# Side-chain replacements in a minibinder against an archaeal Roadblock/LAMTOR2 protein

A histidine, flanked by a methionine and a tyrosine, sits on a helix of the target, an archaeal Roadblock/LAMTOR2 domain-containing protein. This helix and nearby loops form the site for an 87-residue minibinder. All structures and binding effects described here come from computation, and none has been measured.

Target sequence: MGNNYDELTQKILALDPQVRFAGVANNKGELVAGGQKDDVEKLLAEDDVKMSIHYALQKRDLYTNLAYRIGNETSSITEYEKVTMITIPISSSELFLVSTEPRADYLKIIDAVRSELGLSGD

Starting binder: SLTDEAIRKLERLRERLKDNEEIAFAISIQLELLKAAKKAGTVTAEQLKDAANFVQRKYYYVKFPKGLNEADKKAEKEIDALADLVN

Co-folded model of the target and the binder:
Amino acid sequence: MGNNYDELTQKILALDPQVRFAGVANNKGELVAGGQKDDVEKLLAEDDVKMSIHYALQKRDLYTNLAYRIGNETSSITEYEKVTMITIPISSSELFLVSTEPRADYLKIIDAVRSELGLSGD
Amino acid sequence: SLTDEAIRKLERLRERLKDNEEIAFAISIQLELLKAAKKAGTVTAEQLKDAANFVQRKYYYVKFPKGLNEADKKAEKEIDALADLVN
Repeated sequence: MGNNYDELTQKILALDPQVRFAGVANNKGELVAGGQKDDVEKLLAEDDVKMSIHYALQKRDLYTNLAYRIGNETSSITEYEKVTMITIPISSSELFLVSTEPRADYLKIIDAVRSELGLSGD
Repeated sequence: SLTDEAIRKLERLRERLKDNEEIAFAISIQLELLKAAKKAGTVTAEQLKDAANFVQRKYYYVKFPKGLNEADKKAEKEIDALADLVN
């Protein structure tokens, strides 16, 4: 498990048929592990995937100034008409990203990621 | 001190990147937070990490859609070096 996320991202891709994408991004908007699930229609071209990663990183930063009152972000879920995007901060410099079909079991996915990484034992 | 070094690096970066309002504003926010914490004697390692990571994410976000020219390479190296220093 250490600093290699390859097994985790594959586990999440296999966790539920509604998962479309599972990966880990760094501050530079690069995927260091994972990606699009095989045999699933790509909704975004590669450049648009990179853009969406940068948007997710920026969104994480919008709320950091409120953390002194409400705590650090543990996850986010944003539903679009065709896809849902899930983000899970997993370190100060890394973000776990999942996309699913709309109305997937988001909490199951979030719990699986966080539990595997030893983050917050709800 | 690590705090003083981080502040000096951020001030130099803001000057190098002053023509980009979004990056310069992001750096200014982080400088304000760090300087206030320094005056109060309450700077933490987490705050230093947050500042460096926030600026690094903003820089690469701005860089992605257009690419950066050769003049940006010094700023890129210094942003990465600041993140390395505090992380």

The starting binder presents its third helix to the site. Its Tyr61 and Phe64 rest against target His54, while its Arg57 forms a salt bridge with target Asp61 and hydrogen bonds to target Asn27 and the backbone of target Ser92. Each round makes replacements in the incumbent, the best design up to that point.

## Round 1: Glu46 to His, Lys58 to Glu, Phe64 to Ala and Asp80 to Gln

The predicted outcome of these replacements is a large loss of affinity, and the starting design stands. The variant cannot be placed reliably on the target. In the incumbent, Lys58 hydrogen bonds to target Gln58, Phe64 lies against target Lys50, Met51 and His54, and Asp80 pairs with target Lys28; Glu46 has no steady partner. With so much altered together, no single replacement can be blamed.

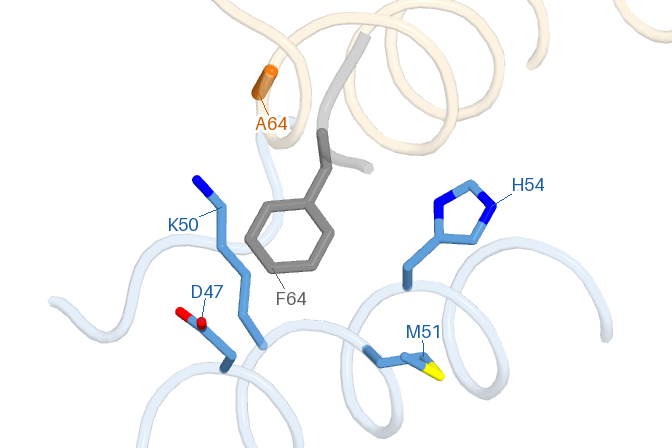
Binder Phe64 to Ala near target Lys50, Met51 and His54, with the old side chain gray, the new one orange and target residues blue. Each close-up shows one of several predicted models, with close polar atoms joined by dashes; the text counts only contacts that most of the models share.

## Round 2: Asn53 to Leu and Tyr61 to Glu

Benchmarked against the incumbent, this variant ranks far lower for predicted binding and is dropped. Its pose is also uncertain. Leucine cannot make the side-chain hydrogen bonds that Asn53 offers target Asn27 and the Ser92 backbone. Glutamate puts a charge where a ring meets target His54, Tyr55 and Gln58. Either could account for the loss.

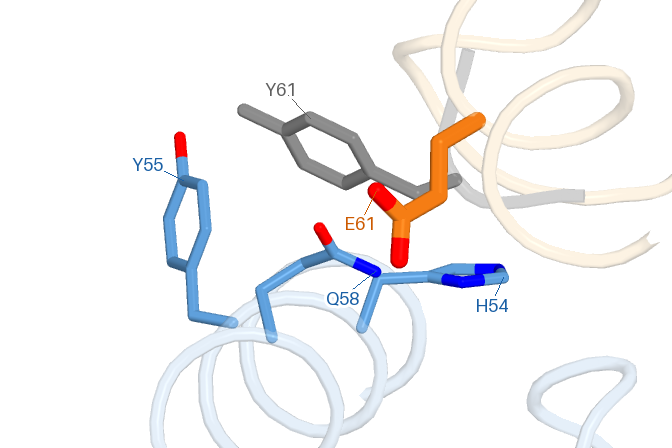
Binder Tyr61 to Glu near target His54, Tyr55 and Gln58, with the variant laid onto the earlier design's pose.

## Round 3: Leu33 to Arg and Tyr61 to Phe

This pair is predicted to be an improvement, and the variant becomes the incumbent. Leu33, on the binder's second helix, has no steady target contact, whereas arginine reaches target Asn65 and hydrogen bonds to it. Phe61 keeps the tyrosine's contacts with target His54, Tyr55 and Gln58, suggesting that the hydroxyl is dispensable. How the gain divides between them is unknown.

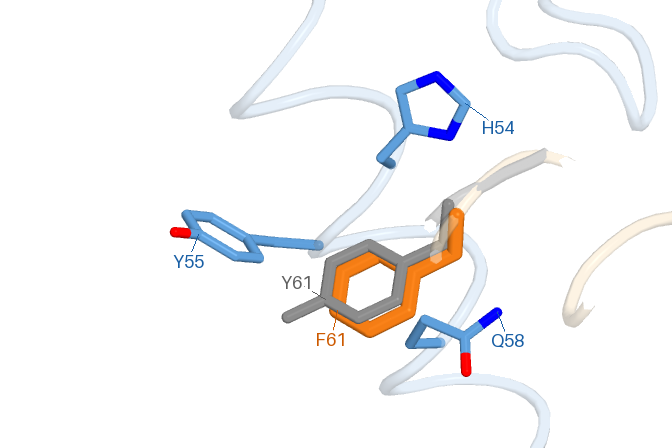
Binder Tyr61 to Phe beside target His54, Tyr55 and Gln58.

## Round 4: Ile29 to Gln and Phe54 to Ile

Under these replacements, predicted binding is better, and both are carried forward. Gln29 grazes target Asn65, where isoleucine makes no steady contact. Ile54 preserves the phenylalanine's contact with target Asp61 and adds target Thr64. A compact, branched side chain may fit this surface better, although its effect is not isolated.

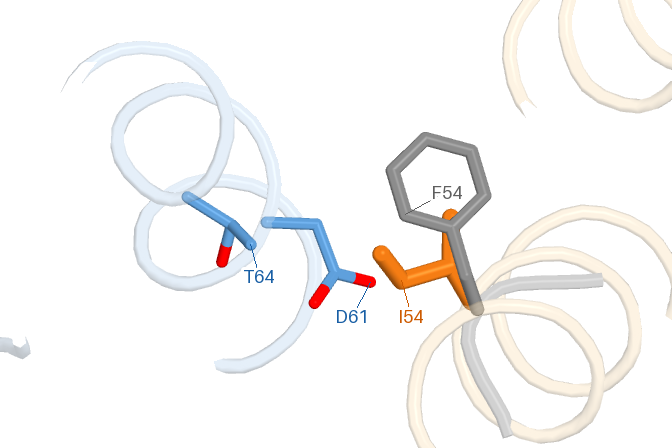
Binder Phe54 to Ile beside target Asp61 and Thr64.

## Round 5: Lys58 to Arg and Phe64 to Gln

After these replacements, the binder is predicted to bind far more loosely, so neither is kept. Arg58 still hydrogen bonds to target Gln58 but loses the lysine's packing against it. Gln64 touches target Lys50, Met51 and His54, just as phenylalanine does. The similar contacts explain little, although a polar amide is plausibly a poor substitute for a broad nonpolar ring.

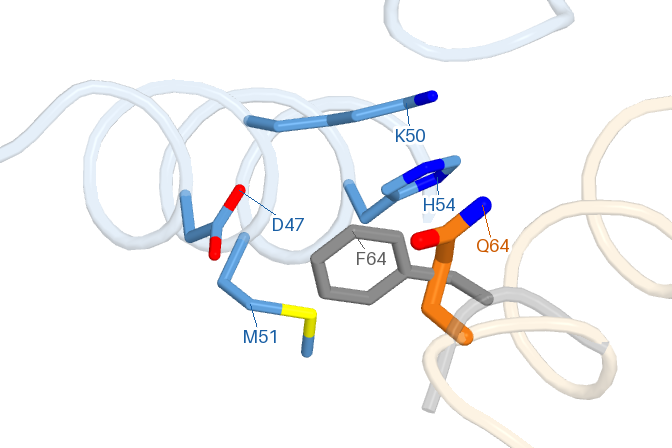
Binder Phe64 to Gln beside target Lys50, Met51 and His54.

## Round 6: Gln56 to Glu

For Gln56 to Glu, the prediction is essentially no change in affinity, and the incumbent stays. Both side chains lie against target Asn27 and hydrogen bond to it. They are similar in shape and both accept hydrogen bonds, which may be why the added charge is tolerated.

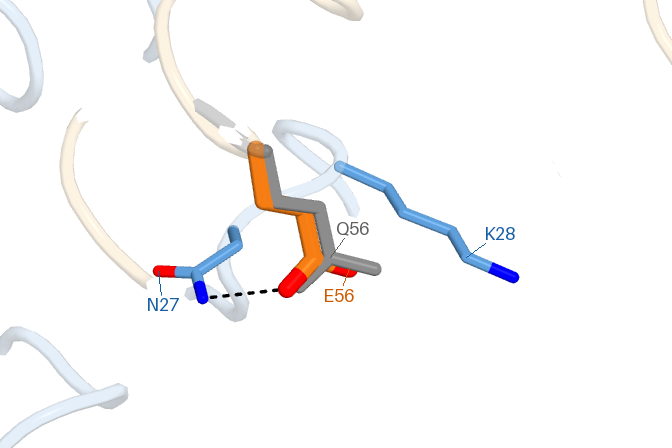
Binder Gln56 to Glu near target Asn27 and Lys28.

## Round 7: Lys49 to Glu and Tyr60 to Gly

Compared with the incumbent, this variant ranks far lower for modelled binding and is set aside. Binder position 49 only brushes target Ser92 with either charge. Tyr60 rests against target Lys28, whereas glycine gives up that contact and merely grazes target His54. A new salt bridge from binder Glu76 to target Lys28 does not compensate. Losing the ring, along with glycine's tendency to weaken helices, is a plausible but untested cause.

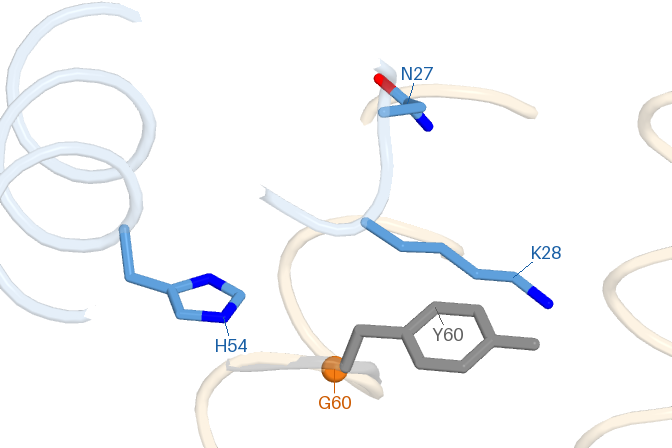
Binder Tyr60 to Gly near target Asn27, Lys28 and His54.

## Round 8: Lys58 to Gly

Lys58 to Gly is expected to be a major setback and is not retained. The lysine lies along target Gln58 and hydrogen bonds to it; without it, no dependable pose emerges. This lone replacement shows that the position matters to the prediction, though it cannot separate the lost contact from a loosening of the binder's third helix.

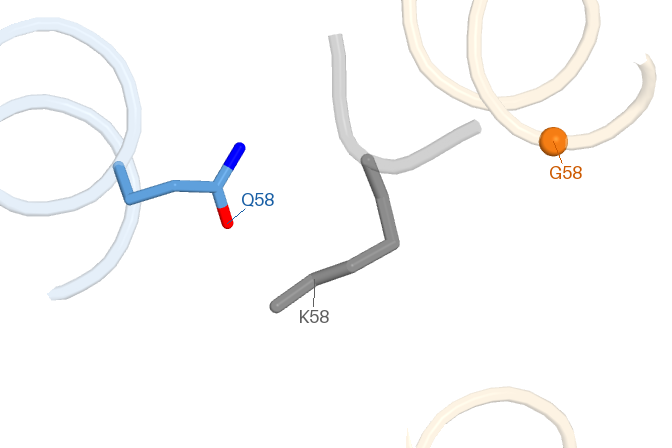
Binder Lys58 to Gly near target Gln58, with the variant laid onto the earlier design's pose.

## Round 9: Pro65 to Phe

Under Pro65 to Phe, computed binding is far better, and the variant takes over as incumbent. The proline has no steady target contact, while phenylalanine settles against target Met51, His54 and Tyr55. The gain probably comes from covering this sulfur-containing and aromatic patch with a ring, next to binder Phe61 and Phe64. Removing a proline may also steady the helix.

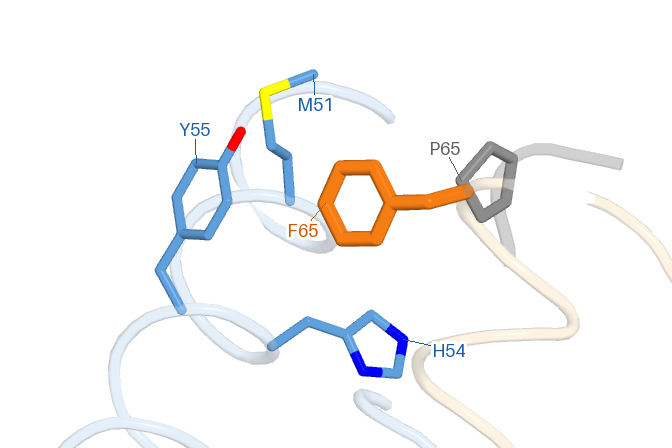
Binder Pro65 to Phe beside target Met51, His54 and Tyr55.

## Round 10: Arg12 to Tyr and Asp50 to Gln

After these replacements, the binder is expected to bind about as before, and neither is adopted. Binder position 12, on the first helix, has no steady target contact in either form. Position 50 trades a glancing touch on target Ser92 for packing against target Thr64, with no evident net benefit.

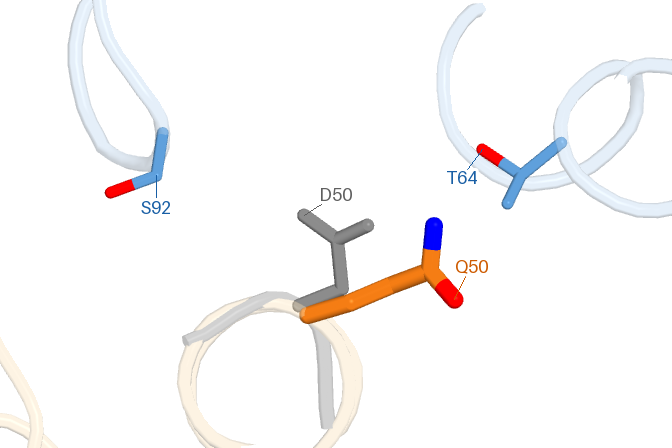
Binder Asp50 to Gln near target Thr64 and Ser92.

## Round 11: Arg57 to Tyr and Phe65 to Leu

The predicted result is a large loss of affinity, leaving the incumbent in place. The variant's position on the target is unresolved. Tyrosine cannot form the salt bridge from Arg57 to target Asp61 and is unlikely to reproduce its hydrogen bonds to the target loops. Leucine offers target Met51, His54 and Tyr55 less surface than Phe65 does. Either change may contribute.

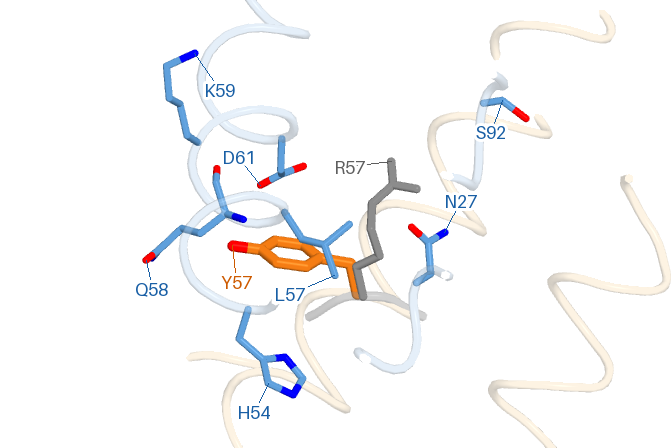
Binder Arg57 to Tyr near target Asn27, Leu57, Gln58, Asp61 and Ser92.

## Round 12: Lys35 to Arg

Benchmarked against the incumbent, the Lys35 to Arg variant ranks about equally for predicted binding and does not displace it. Neither side chain, on the binder's second helix, makes steady contact with the target. Keeping the same charge away from the interface would be expected to matter little.

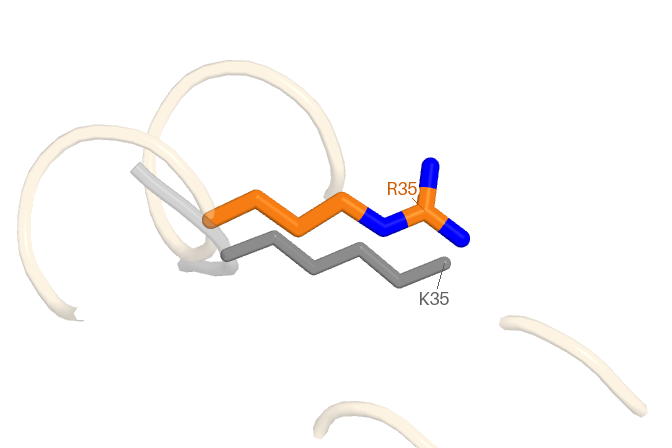
Binder Lys35 to Arg, with no target residue close enough to be drawn.

## Round 13: Ile7 to Leu, Asp50 to Arg, Ile54 to Phe and Phe64 to Asp

This set is predicted to be a major setback and is discarded. Binder position 7 remains out of contact, Arg50 reaches target Thr64, and Phe54 meets target Asp61 as isoleucine does. Asp64 touches target Lys50 and hydrogen bonds to His54 but loses the ring's contact with Met51. The result fits a preference for nonpolar bulk at position 64, as in rounds 1 and 5, though other replacements accompany each test.

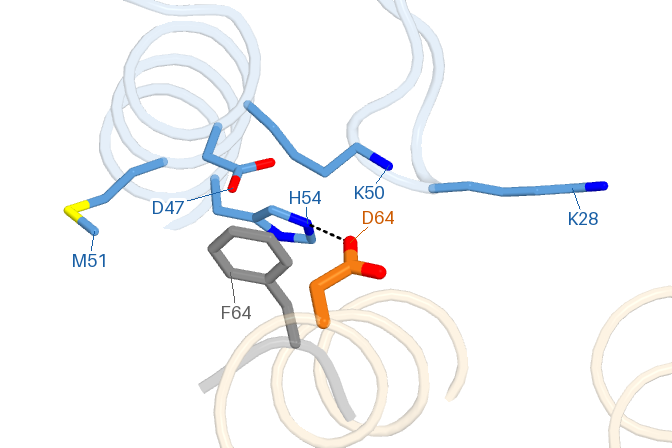
Binder Phe64 to Asp near target Lys50, Met51 and His54.

## Round 14: Ala6 to Val, Phe25 to Ala, Ala45 to Leu and Asn87 to Leu

Under these replacements, predicted binding is better, and all four enter the incumbent. Binder positions 6, 25 and 45 have no steady target contact before or after. At the binder's end, Asn87 skims target Ser92 and Ser93, and leucine skims only Ser93. Elsewhere, binder Glu46 gains a hydrogen bond to target Asn72, while binder Asn53 loses its hold on target Ser92. These contacts do not clearly explain the gain.

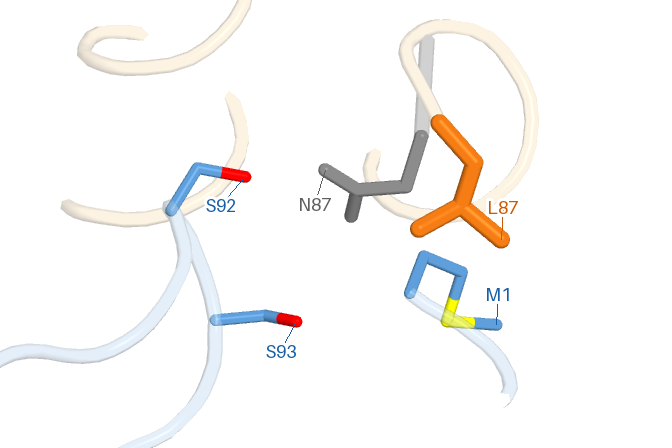
Binder Asn87 to Leu near target Ser92 and Ser93.

## Round 15: Asp80 to Gln

After Asp80 to Gln, the binder is predicted to bind more loosely, so the aspartate stays. From the binder's fourth helix, Asp80 forms a salt bridge with target Lys28, which neutral glutamine scarcely touches. As this is the only replacement, the lost charge pairing is the probable cause.

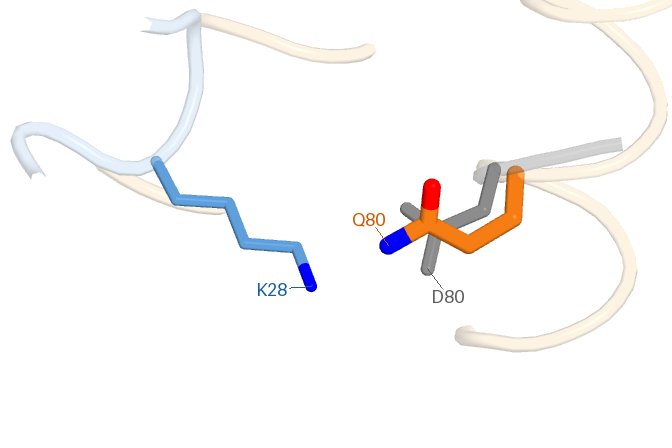
Binder Asp80 to Gln beside target Lys28.

## Round 16: Arg33 to Glu and Lys58 to Arg

A large loss of affinity is predicted for this pair, and the incumbent holds. Arg33 by now only brushes target Thr64 and Asn65, and glutamate makes no steady contact. Arg58 loses the lysine's hydrogen bond to target Gln58. Together with round 5, this suggests that positive charge alone is insufficient at position 58, although arginine is never tested by itself.

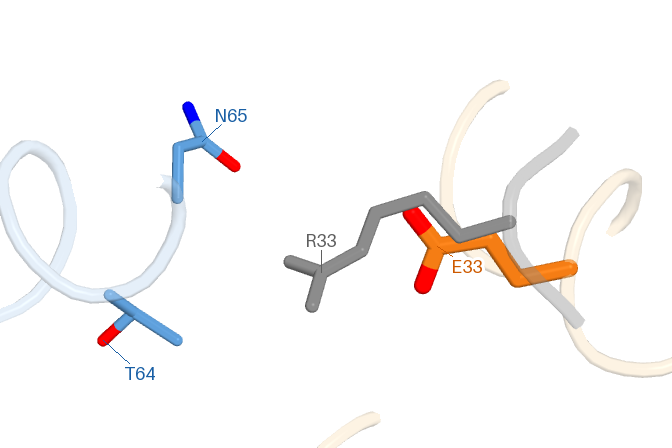
Binder Arg33 to Glu near target Thr64 and Asn65.

## The resulting design

The best design is the round 14 variant, which carries the replacements from rounds 3, 4, 9 and 14. Its predicted binding is far better than that of the start, and its interface is modelled with confidence.

Final binder: SLTDEVIRKLERLRERLKDNEEIAAAISQQLERLKAAKKAGTVTLEQLKDAANIVQRKYYFVKFFKGLNEADKKAEKEIDALADLVL

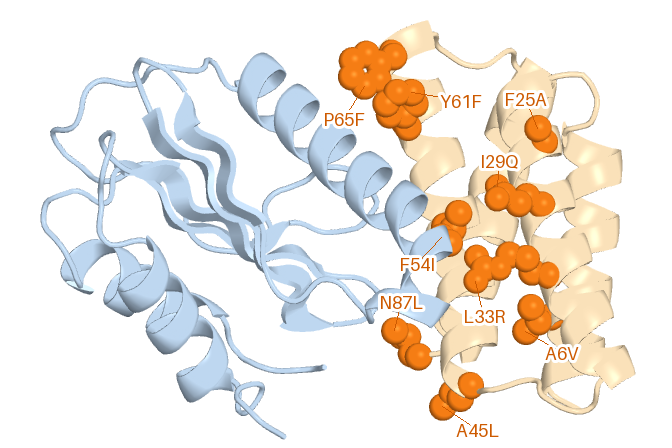
The whole final complex, with the target pale blue, the binder pale orange and side chains that differ from the start as orange spheres.

## What the target wants from a binder

The predictions favor aromatic rings around target Met51, His54 and Tyr55, supplied by phenylalanines at binder positions 61, 64 and 65. The evidence is clearest at 65, where one replacement yields a large predicted gain. Variants that bring small, polar or acidic residues into this cluster all fare poorly, though always alongside other changes.

Beside this patch, the predictions favor keeping binder Lys58 against target Gln58 and an acidic residue at binder position 80 opposite target Lys28, each supported by a lone replacement. Less direct evidence supports binder Arg57 for target Asp61 and Asn27, binder Asn53 for target Asn27, binder Tyr60 against target Lys28, and binder Ile54 against target Asp61. Position 56 accepts either glutamine or glutamate.

The changes to avoid, on these predictions, are glycine at the third helix's contact positions, charge within the aromatic cluster and loss of the salt bridges.